# Mutating an antibody Fv against an ArnR1-like winged helix-turn-helix protein

The target is an ArnR1-like winged helix-turn-helix domain-containing protein from Nitrososphaera.

Target sequence: MQKMTAGRRKSKRNKLEIYATILEVIRLGTDRITRISYGVGVPLDRLNVMASDLCSFGLARKMADDEGTRYSITPRGSEFLDTYWKMKGFLEIMGDGEY

Starting Fv, numbered sequentially along the heavy (H:) and light (L:) chains: VH: QVQLQESGPGLVKPSQTLSLTCTVSGYSITDGYDWNWIRQHPGKGLEWIGYIDSDGSTDYNPSLKSRVTISRDTSKNQFSLKLSSVTAADTAVYYCAREDREKSYWGQGTLVTVSS VL: DVVMTQSPLSLPVTLGQPASISCRSSQSLSLRFGNNYLEWFQQRPGQSPRLLIYGASNRASGVPDRFSGSGSGTDFTLKISRVEAEDVGVYYCYQGFFYSPTFGQGTKLEIK

The two are predicted to dock like this:
């Protein structure tokens, strides 16, 4: 009888991880929605919804001019992203590994 | 299949505006992707000029930005390049291209010569 | 802007021998968790560029398995295990993800 594993599989990204990845891409200078969608690996229609969410959360800002729309990360978004990566590092040590 | 085809004058006089159009078939330019202009000087490498995305947003090479406009006509499924105040340094083969994560589609390229 | 630097710029190779082309970027082309935003293009004489490798190491559709890509961060390599006559052309590394898209200078592969 095979031993049952209590841990979670990590093959799928949760919504929080996708939000954090969007913010990281924007902070690194990729600020057009189609490039963000490409880099994050999320379909454009879903990415549009999630980018809108981030703006409503105050973590990103949508800016428009004659050339079109750009996204930027807010100070609170940067704080969120830094906190997320720190916490993720702790969770990966504890959640998927041996004690 | 997705196809891209450049069209426009092959000869442009200095100080005039270079104007090219890319006609796209097999995919709507409003449905996704970035629609790029790229050029290649004779015997030299590739230089990205700019793109217009499926939402109509644009980005331009900073070295060319003051002289470049990319626009589209969605009813004809076309996007266009205007490069103002041209000089002999703008002589190049001009390509339109769509870049995917796993594929790319390029036009045949069209030579534009800037000469008196 | 990300500067892409290729080496060598001219690469004469004997048919059937391996070839290797290096690309270095002025900043990392990797996201955390291993994504690499580096592509290789081939331009045969008189033709438009054609995608060979995406994600630093994945062959595009229809690309022979003698082409392979590797690398991460700022250092990337394209290898051809055995050069064939049809491989003559110019090879470009390219990044289209960070800031403005940029190409390497190109490496001209010739049969000697």
């Amino acid at each position: 009888m095979q031993k049952m594993t209590a841990g979670r599989r990590k093959s799928k990204r949760n919504k929080l991880e996708i939000y954090a990845t969007i913010l990281e891409v924007i902070r690194l200078g990729t600020d057009r929605i189609t490039r963000i969608s490409y880099g994050v690996g999320v379909p454009l229609d879903r990415l549009n919804v999630m980018a809108s969410d981030l703006c409503s959360f105050g973590l990103a800002r949508k800016m428009a001019d004659d050339e079109g729309t750009r996204y930027s990360i807010t100070p609170r978004g940067s704080e969120f992203l830094d906190t997320y990566w720190k916490m993720k590092g702790f969770l990966e040590i504890m959640g998927d590994g041996e004690y | 299949q997705v196809q891209l085809q450049e069209s426009g004058p092959g000869l442009v006089k200095p100080s005039q505006t270079l104007s090219l159009t890319c006609t796209v078939s097999g995919y709507s330019i409003t449905d996704g992707y970035d629609w790029n202009w790229i050029r290649q000087h004779p015997g030299k490498g590739l230089e990205w000029i700019g793109y217009i995305d499926s939402d109509g947003s644009t980005d331009y090479n900073p070295s060319l930005k003051s002289r470049v406009t990319i626009s589209r006509d969605t009813s004809k499924n076309q996007f266009s390049l205007k490069l103002s105040s041209v000089t002999a340094a703008d002589t190049a083969v001009y390509y339109c291209a769509r870049e995917d994560r796993e594929k790319s589609y390029w036009g045949q390229g069209t030579l534009v010569t800037v000469s008196s | 802007d990300v500067v892409m630097t290729q080496s060598p710029l001219s690469l004469p190779v004997t048919l059937g021998q391996p070839a290797s082309i290096s690309c270095r970027s002025s900043q990392s082309l990797s996201l955390r968790f291993g994504n690499n935003y580096l592509e290789w293009f081939q331009q045969r004489p008189g033709q438009s560029p054609r995608l060979l490798i995406y994600g630093a190491s994945n062959r595009a559709s229809g690309v022979p398995d003698r082409f392979s890509g590797s690398g991460s961060g700022t250092d990337f390599t394209l290898k051809i295990s055995r050069v064939e006559a049809e491989d003559v052309g110019v090879y470009y590394c390219y990044q289209g993800f960070f800031y403005s898209p940029t190409f390497g200078q190109g490496t001209k592969l010739e049969i000697k």

All structures and effects on binding here were computed rather than measured.

## The light-chain loops

The first mutant was L:Tyr37→Val in CDR-L1. The tyrosine lay against Gly39, in a target helix, and hydrogen-bonded to its backbone. The mutation was expected to weaken the complex, so the starting design remained the parent. No reliable pose emerged, but valine is short and has no hydroxyl, so it probably could not replace either contact.

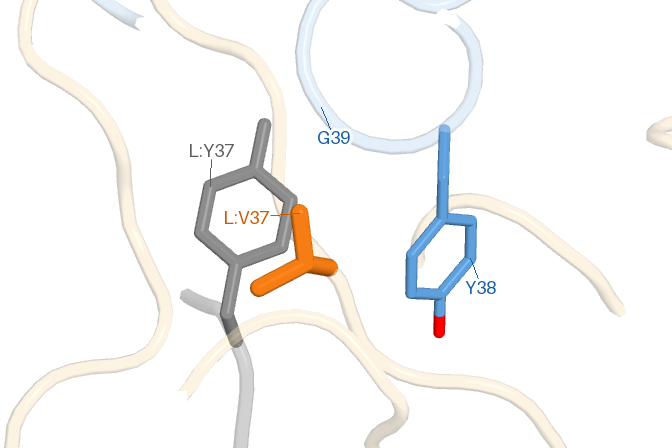
L:Tyr37→Val near target Tyr38 and Gly39, with the old side chain gray, the new one orange and target residues blue. These views use one predicted model apiece and draw its polar contacts as dashes; the discussion ignores those that don't recur across predictions.

L:Phe98→Trp enlarged a CDR-L3 ring that rested on target Leu28. As far as predicted binding went, it was about neutral, and the parent stayed. Tryptophan still met Leu28, while L:Tyr99 lost contact with target Gly29. The larger ring apparently found nothing more to grip.

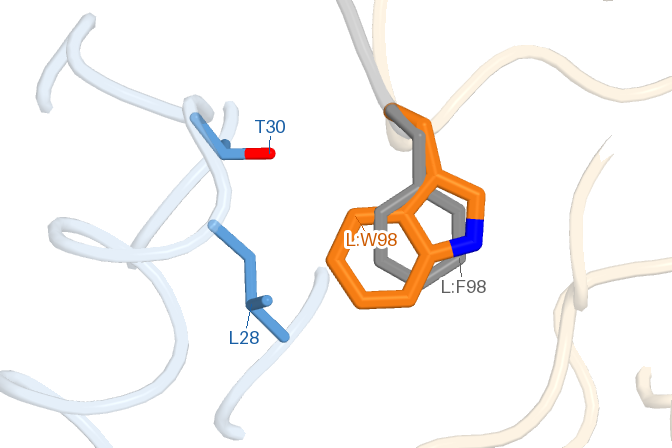
L:Phe98→Trp beside target Leu28 and Thr30.

L:Phe98→Met gave the same Leu28 contact a flexible chain instead. It was flagged as making little difference to predicted affinity and was not kept. Methionine only grazed target Leu28 and Thr30, so close aromatic packing seemed dispensable here.

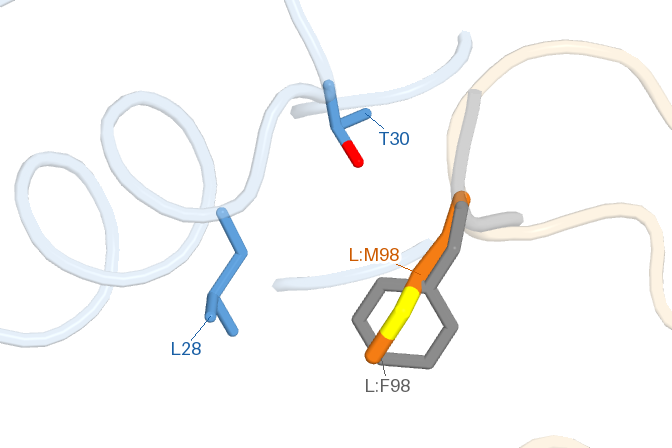
L:Phe98→Met beside target Leu28 and Thr30.

L:Arg32→Trp replaced a CDR-L1 arginine that formed a salt bridge with target Glu24, leaned on Trp85 and sat near the like charge of Arg27. The computed call was worse than the parent. The mutant could not be placed with confidence, though a rigid indole may have been hard to fit beside Trp85.

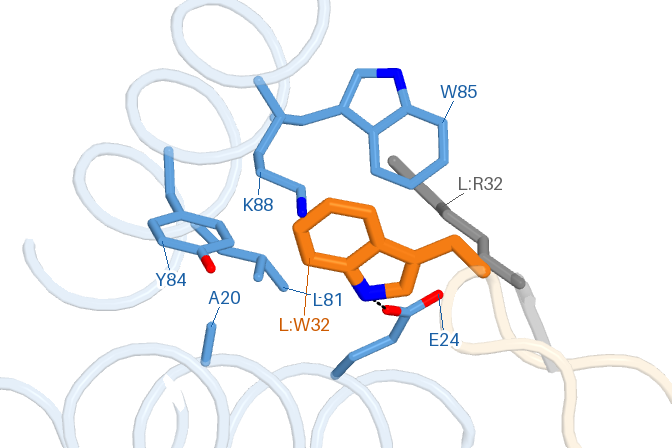
L:Arg32→Trp among target Ala20, Glu24, Leu81, Tyr84, Trp85 and Lys88.

L:Tyr37→Leu returned to the tyrosine that covered and hydrogen-bonded to target Gly39. Following this mutation, predicted binding was sharply reduced, and the pose was uncertain. Neither valine nor leucine could stand in, which suggested that the site needed the flat ring, the hydroxyl or both. Glycine leaves the backbone exposed, which would suit both features.

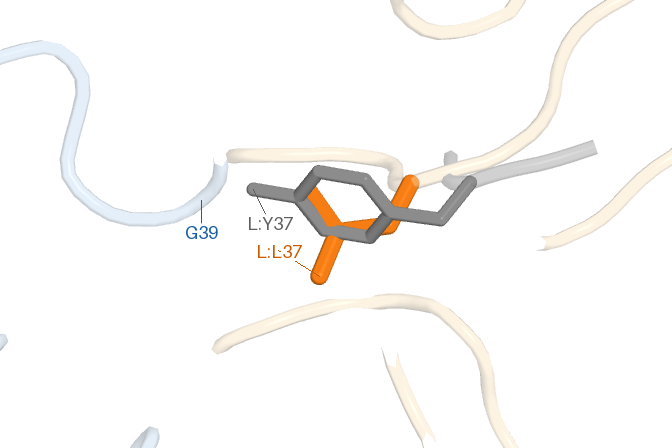
L:Tyr37→Leu next to target Gly39.

L:Leu31→Ile altered a CDR-L1 residue that just brushed target Val25, Leu28 and Gly39. The mutant was expected to roughly equal the parent and was set aside. Isoleucine settled against Leu28, and L:Phe33 picked up target Ala20 and Tyr84, but these extra contacts brought no clear predicted benefit.

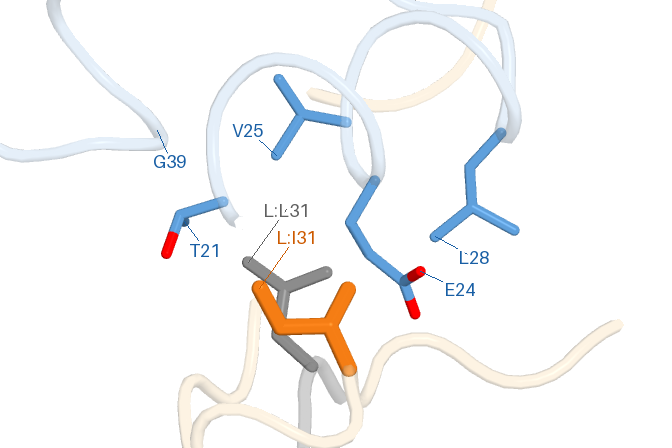
L:Leu31→Ile with target Thr21, Glu24, Val25, Leu28 and Gly39.

## The target's arginine pair and hydrophobic patch

H:Asp59→Trp removed a CDR-H2 carboxylate that lay against target Arg32 and formed salt bridges with both it and Arg70, despite the nearby Asp31. This was expected to weaken the complex greatly, and it was dropped. There was no trustworthy pose to inspect. Losing the charge shared by two arginines was a likely cause, although the added bulk could also have mattered.

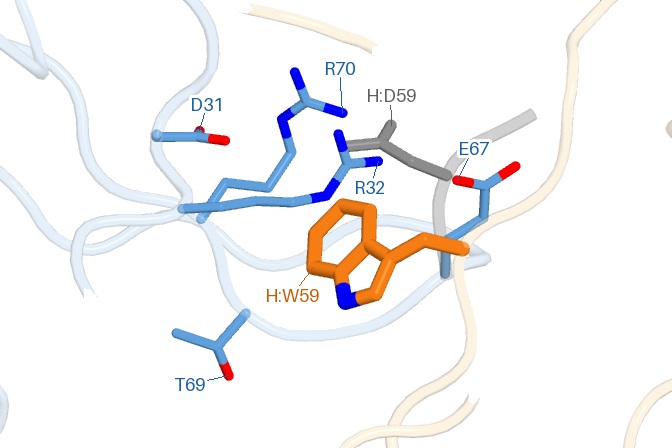
H:Asp59→Trp among target Asp31, Arg32, Glu67, Thr69 and Arg70.

L:Phe97→Asn changed a CDR-L3 residue nestled among target Val25, Thr30, Tyr38 and Gly39, with its backbone hydrogen-bonded to Thr30. For predicted binding it was highly detrimental, and the parent stood. The pose was unresolved, but a small polar amide would probably leave this largely nonpolar patch unfilled. Unlike its neighbour L:Phe98, this ring looked like an anchor.

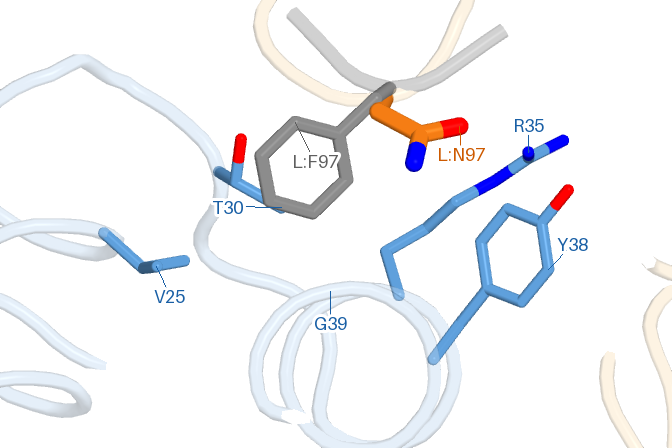
L:Phe97→Asn, laid onto the parent's pose, with target Val25, Thr30, Arg35, Tyr38 and Gly39.

## CDR-H2 and the target's Glu67 loop

H:Thr58→Ile altered a residue whose backbone hydrogen-bonded to target Arg32 and to the Glu67 backbone, which also bonded to the threonine hydroxyl. It was flagged as a predicted affinity gain and became the parent. Both main-chain bonds survived without the hydroxyl. Elsewhere, L:Asn35 gained a hydrogen bond to the target's Gly39 backbone and L:Tyr99 lost Gly29. Isoleucine favors extended backbones and may have steadied the pairing, though the local contacts alone did not explain the gain.

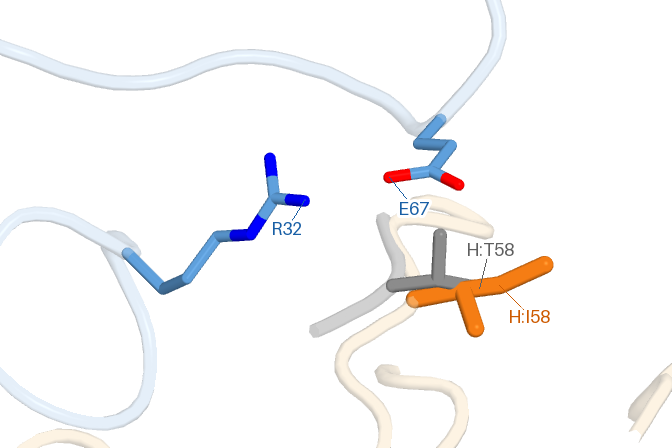
H:Thr58→Ile beside target Arg32 and Glu67.

H:Ser57→Arg lengthened a residue that touched target Arg32 and hydrogen-bonded to the backbone of Thr69, in a strand. The computed call was worse, so it was discarded. The arginine contacted Glu67 and Arg32, putting two positive charges close together, and the pose shifted. H:Ile58 lost both backbone bonds, and H:Asp59 no longer nestled against Arg32. New contacts with target Leu28, Tyr38 and Gly39 apparently could not offset the crowding and repulsion.

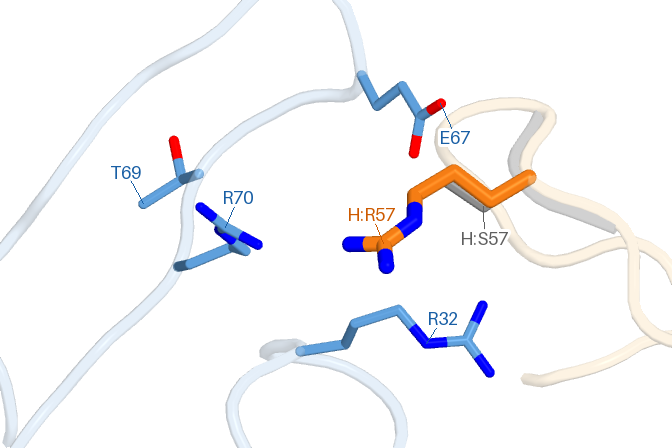
H:Ser57→Arg, with the parent laid onto the new pose, near target Arg32, Glu67, Thr69 and Arg70.

H:Tyr60→Arg replaced a ring that hardly reached target Glu67. Following this mutation, modelled binding was enhanced, and it was carried forward alongside H:Ile58. The arginine formed a salt bridge with Glu67, while framework H:Lys65 lost its own. Since one bridge replaced another, the benefit may have come from better placement of the charge.

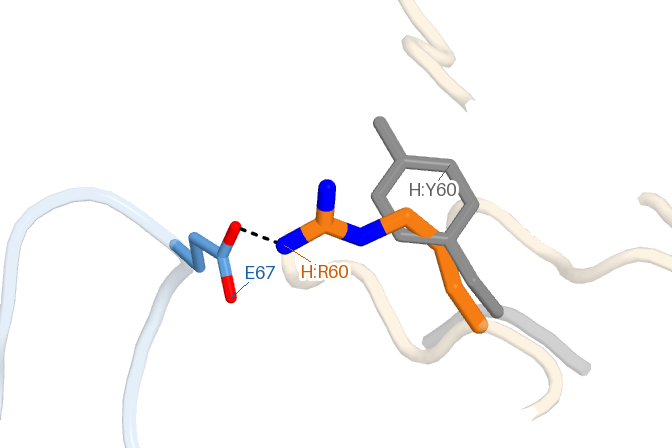
H:Tyr60→Arg facing target Glu67.

H:Ser57→Trp put an uncharged ring where serine met target Arg32 and the Thr69 backbone. The mutant was expected to fall far short of the parent, and it gave no dependable pose. With arginine also unfavorable, the simplest inference was that this position had little room and benefited from serine's short hydrogen bond.

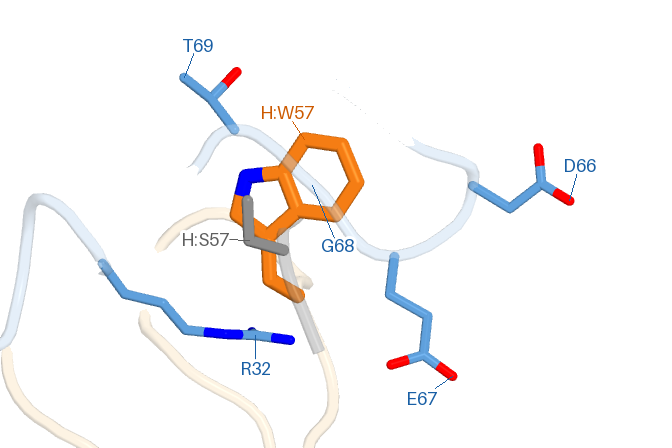
H:Ser57→Trp among target Arg32, Asp66, Glu67, Gly68 and Thr69.

## Around target Arg35 and Trp85

L:Pro101→Leu changed a CDR-L3 proline that pressed against target Arg35. It was expected to strengthen the complex and joined the parent. Leucine only skimmed Arg35, L:Leu31 closed onto target Leu28, and L:Tyr99 lost its hydrogen bond to the Leu28 backbone. Removing proline's constraint may have let the loops settle differently, but the contacts offered no clear explanation.

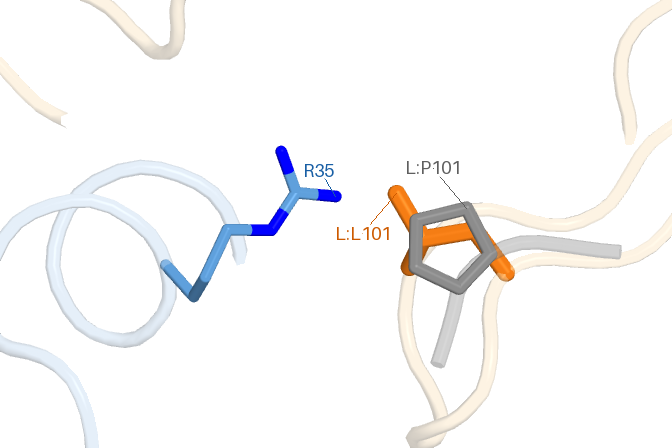
L:Pro101→Leu next to target Arg35.

L:Arg32→Asn revisited the CDR-L1 arginine, which in this parent still rested on target Trp85 near Arg27 but no longer bridged to Glu24. For predicted binding it was roughly neutral, so arginine stayed. Asparagine made only glancing contact with Trp85, L:Phe33 gained target Leu28, and L:Asn35 lost its bond to Gly39. The charge seemed unnecessary here, which pointed to bulk as tryptophan's earlier problem, though that parent did have the salt bridge.

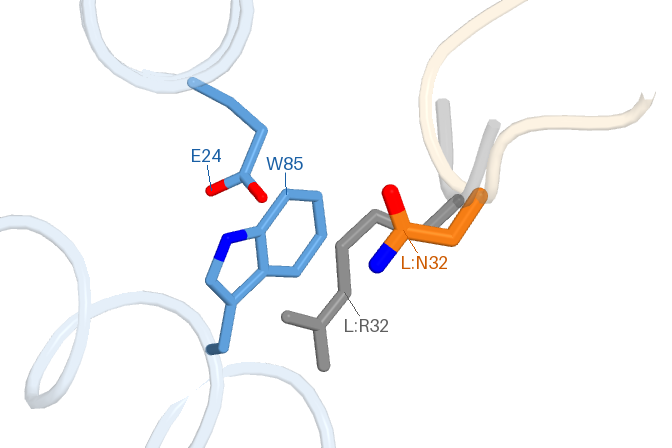
L:Arg32→Asn near target Glu24 and Trp85.

H:Asp34→Ala trimmed a CDR-H1 aspartate that hydrogen-bonded to target Thr34 and formed a salt bridge with Arg35. It was flagged as a predicted affinity gain and was kept. Alanine scarcely touched Thr34, while H:Tyr51 gained contact with target Arg32. H:Glu99 still paired with Arg35, so a second carboxylate may not have repaid the cost of shedding its water.

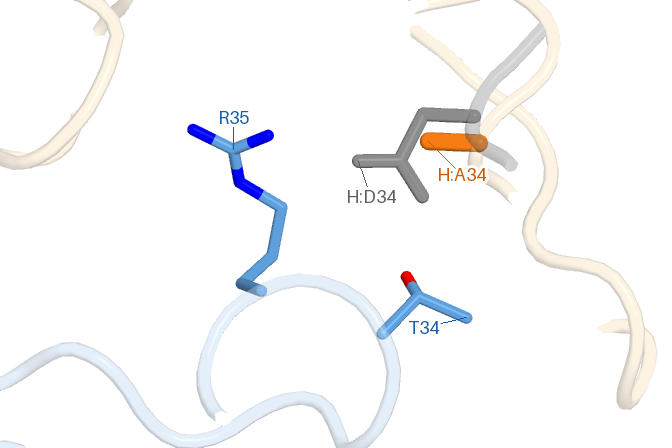
H:Asp34→Ala beside target Thr34 and Arg35.

## What this target wants from a binder

The best design combined H:Asp34→Ala + H:Thr58→Ile + H:Tyr60→Arg + L:Pro101→Leu. It was predicted to bind far better than the starting Fv, with a confidently modelled interface.

Its sequence: VH: QVQLQESGPGLVKPSQTLSLTCTVSGYSITDGYAWNWIRQHPGKGLEWIGYIDSDGSIDRNPSLKSRVTISRDTSKNQFSLKLSSVTAADTAVYYCAREDREKSYWGQGTLVTVSS VL: DVVMTQSPLSLPVTLGQPASISCRSSQSLSLRFGNNYLEWFQQRPGQSPRLLIYGASNRASGVPDRFSGSGSGTDFTLKISRVEAEDVGVYYCYQGFFYSLTFGQGTKLEIK

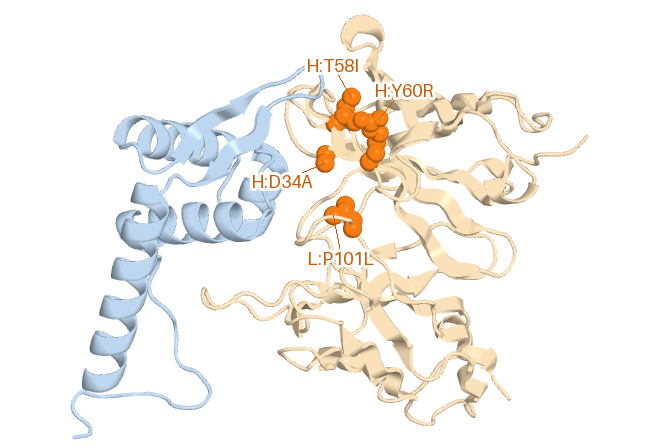
The whole final complex, with the target pale blue, the Fv pale orange and side chains that differ from the start as orange spheres.

On the target's helices, the predictions favored two aromatic anchors: phenylalanine at L:97 against Val25, Leu28, Thr30 and Gly39, and tyrosine at L:37 reaching the Gly39 backbone. L:31 and L:98 tolerated the hydrophobic swaps tried, and L:101 did better with leucine than proline.

Along the target's loops and strand, they favored a small serine at H:57, isoleucine at H:58 with its backbone bonds intact, aspartate at H:59 for Arg32 and Arg70, and arginine at H:60 for Glu67. Near target Arg35, they preferred alanine at H:34, with the untested H:Glu99 supplying the counter-charge.

They argued against large side chains at H:57, tryptophan at H:59 or L:32, aliphatic replacements at L:37 and a small polar residue at L:97.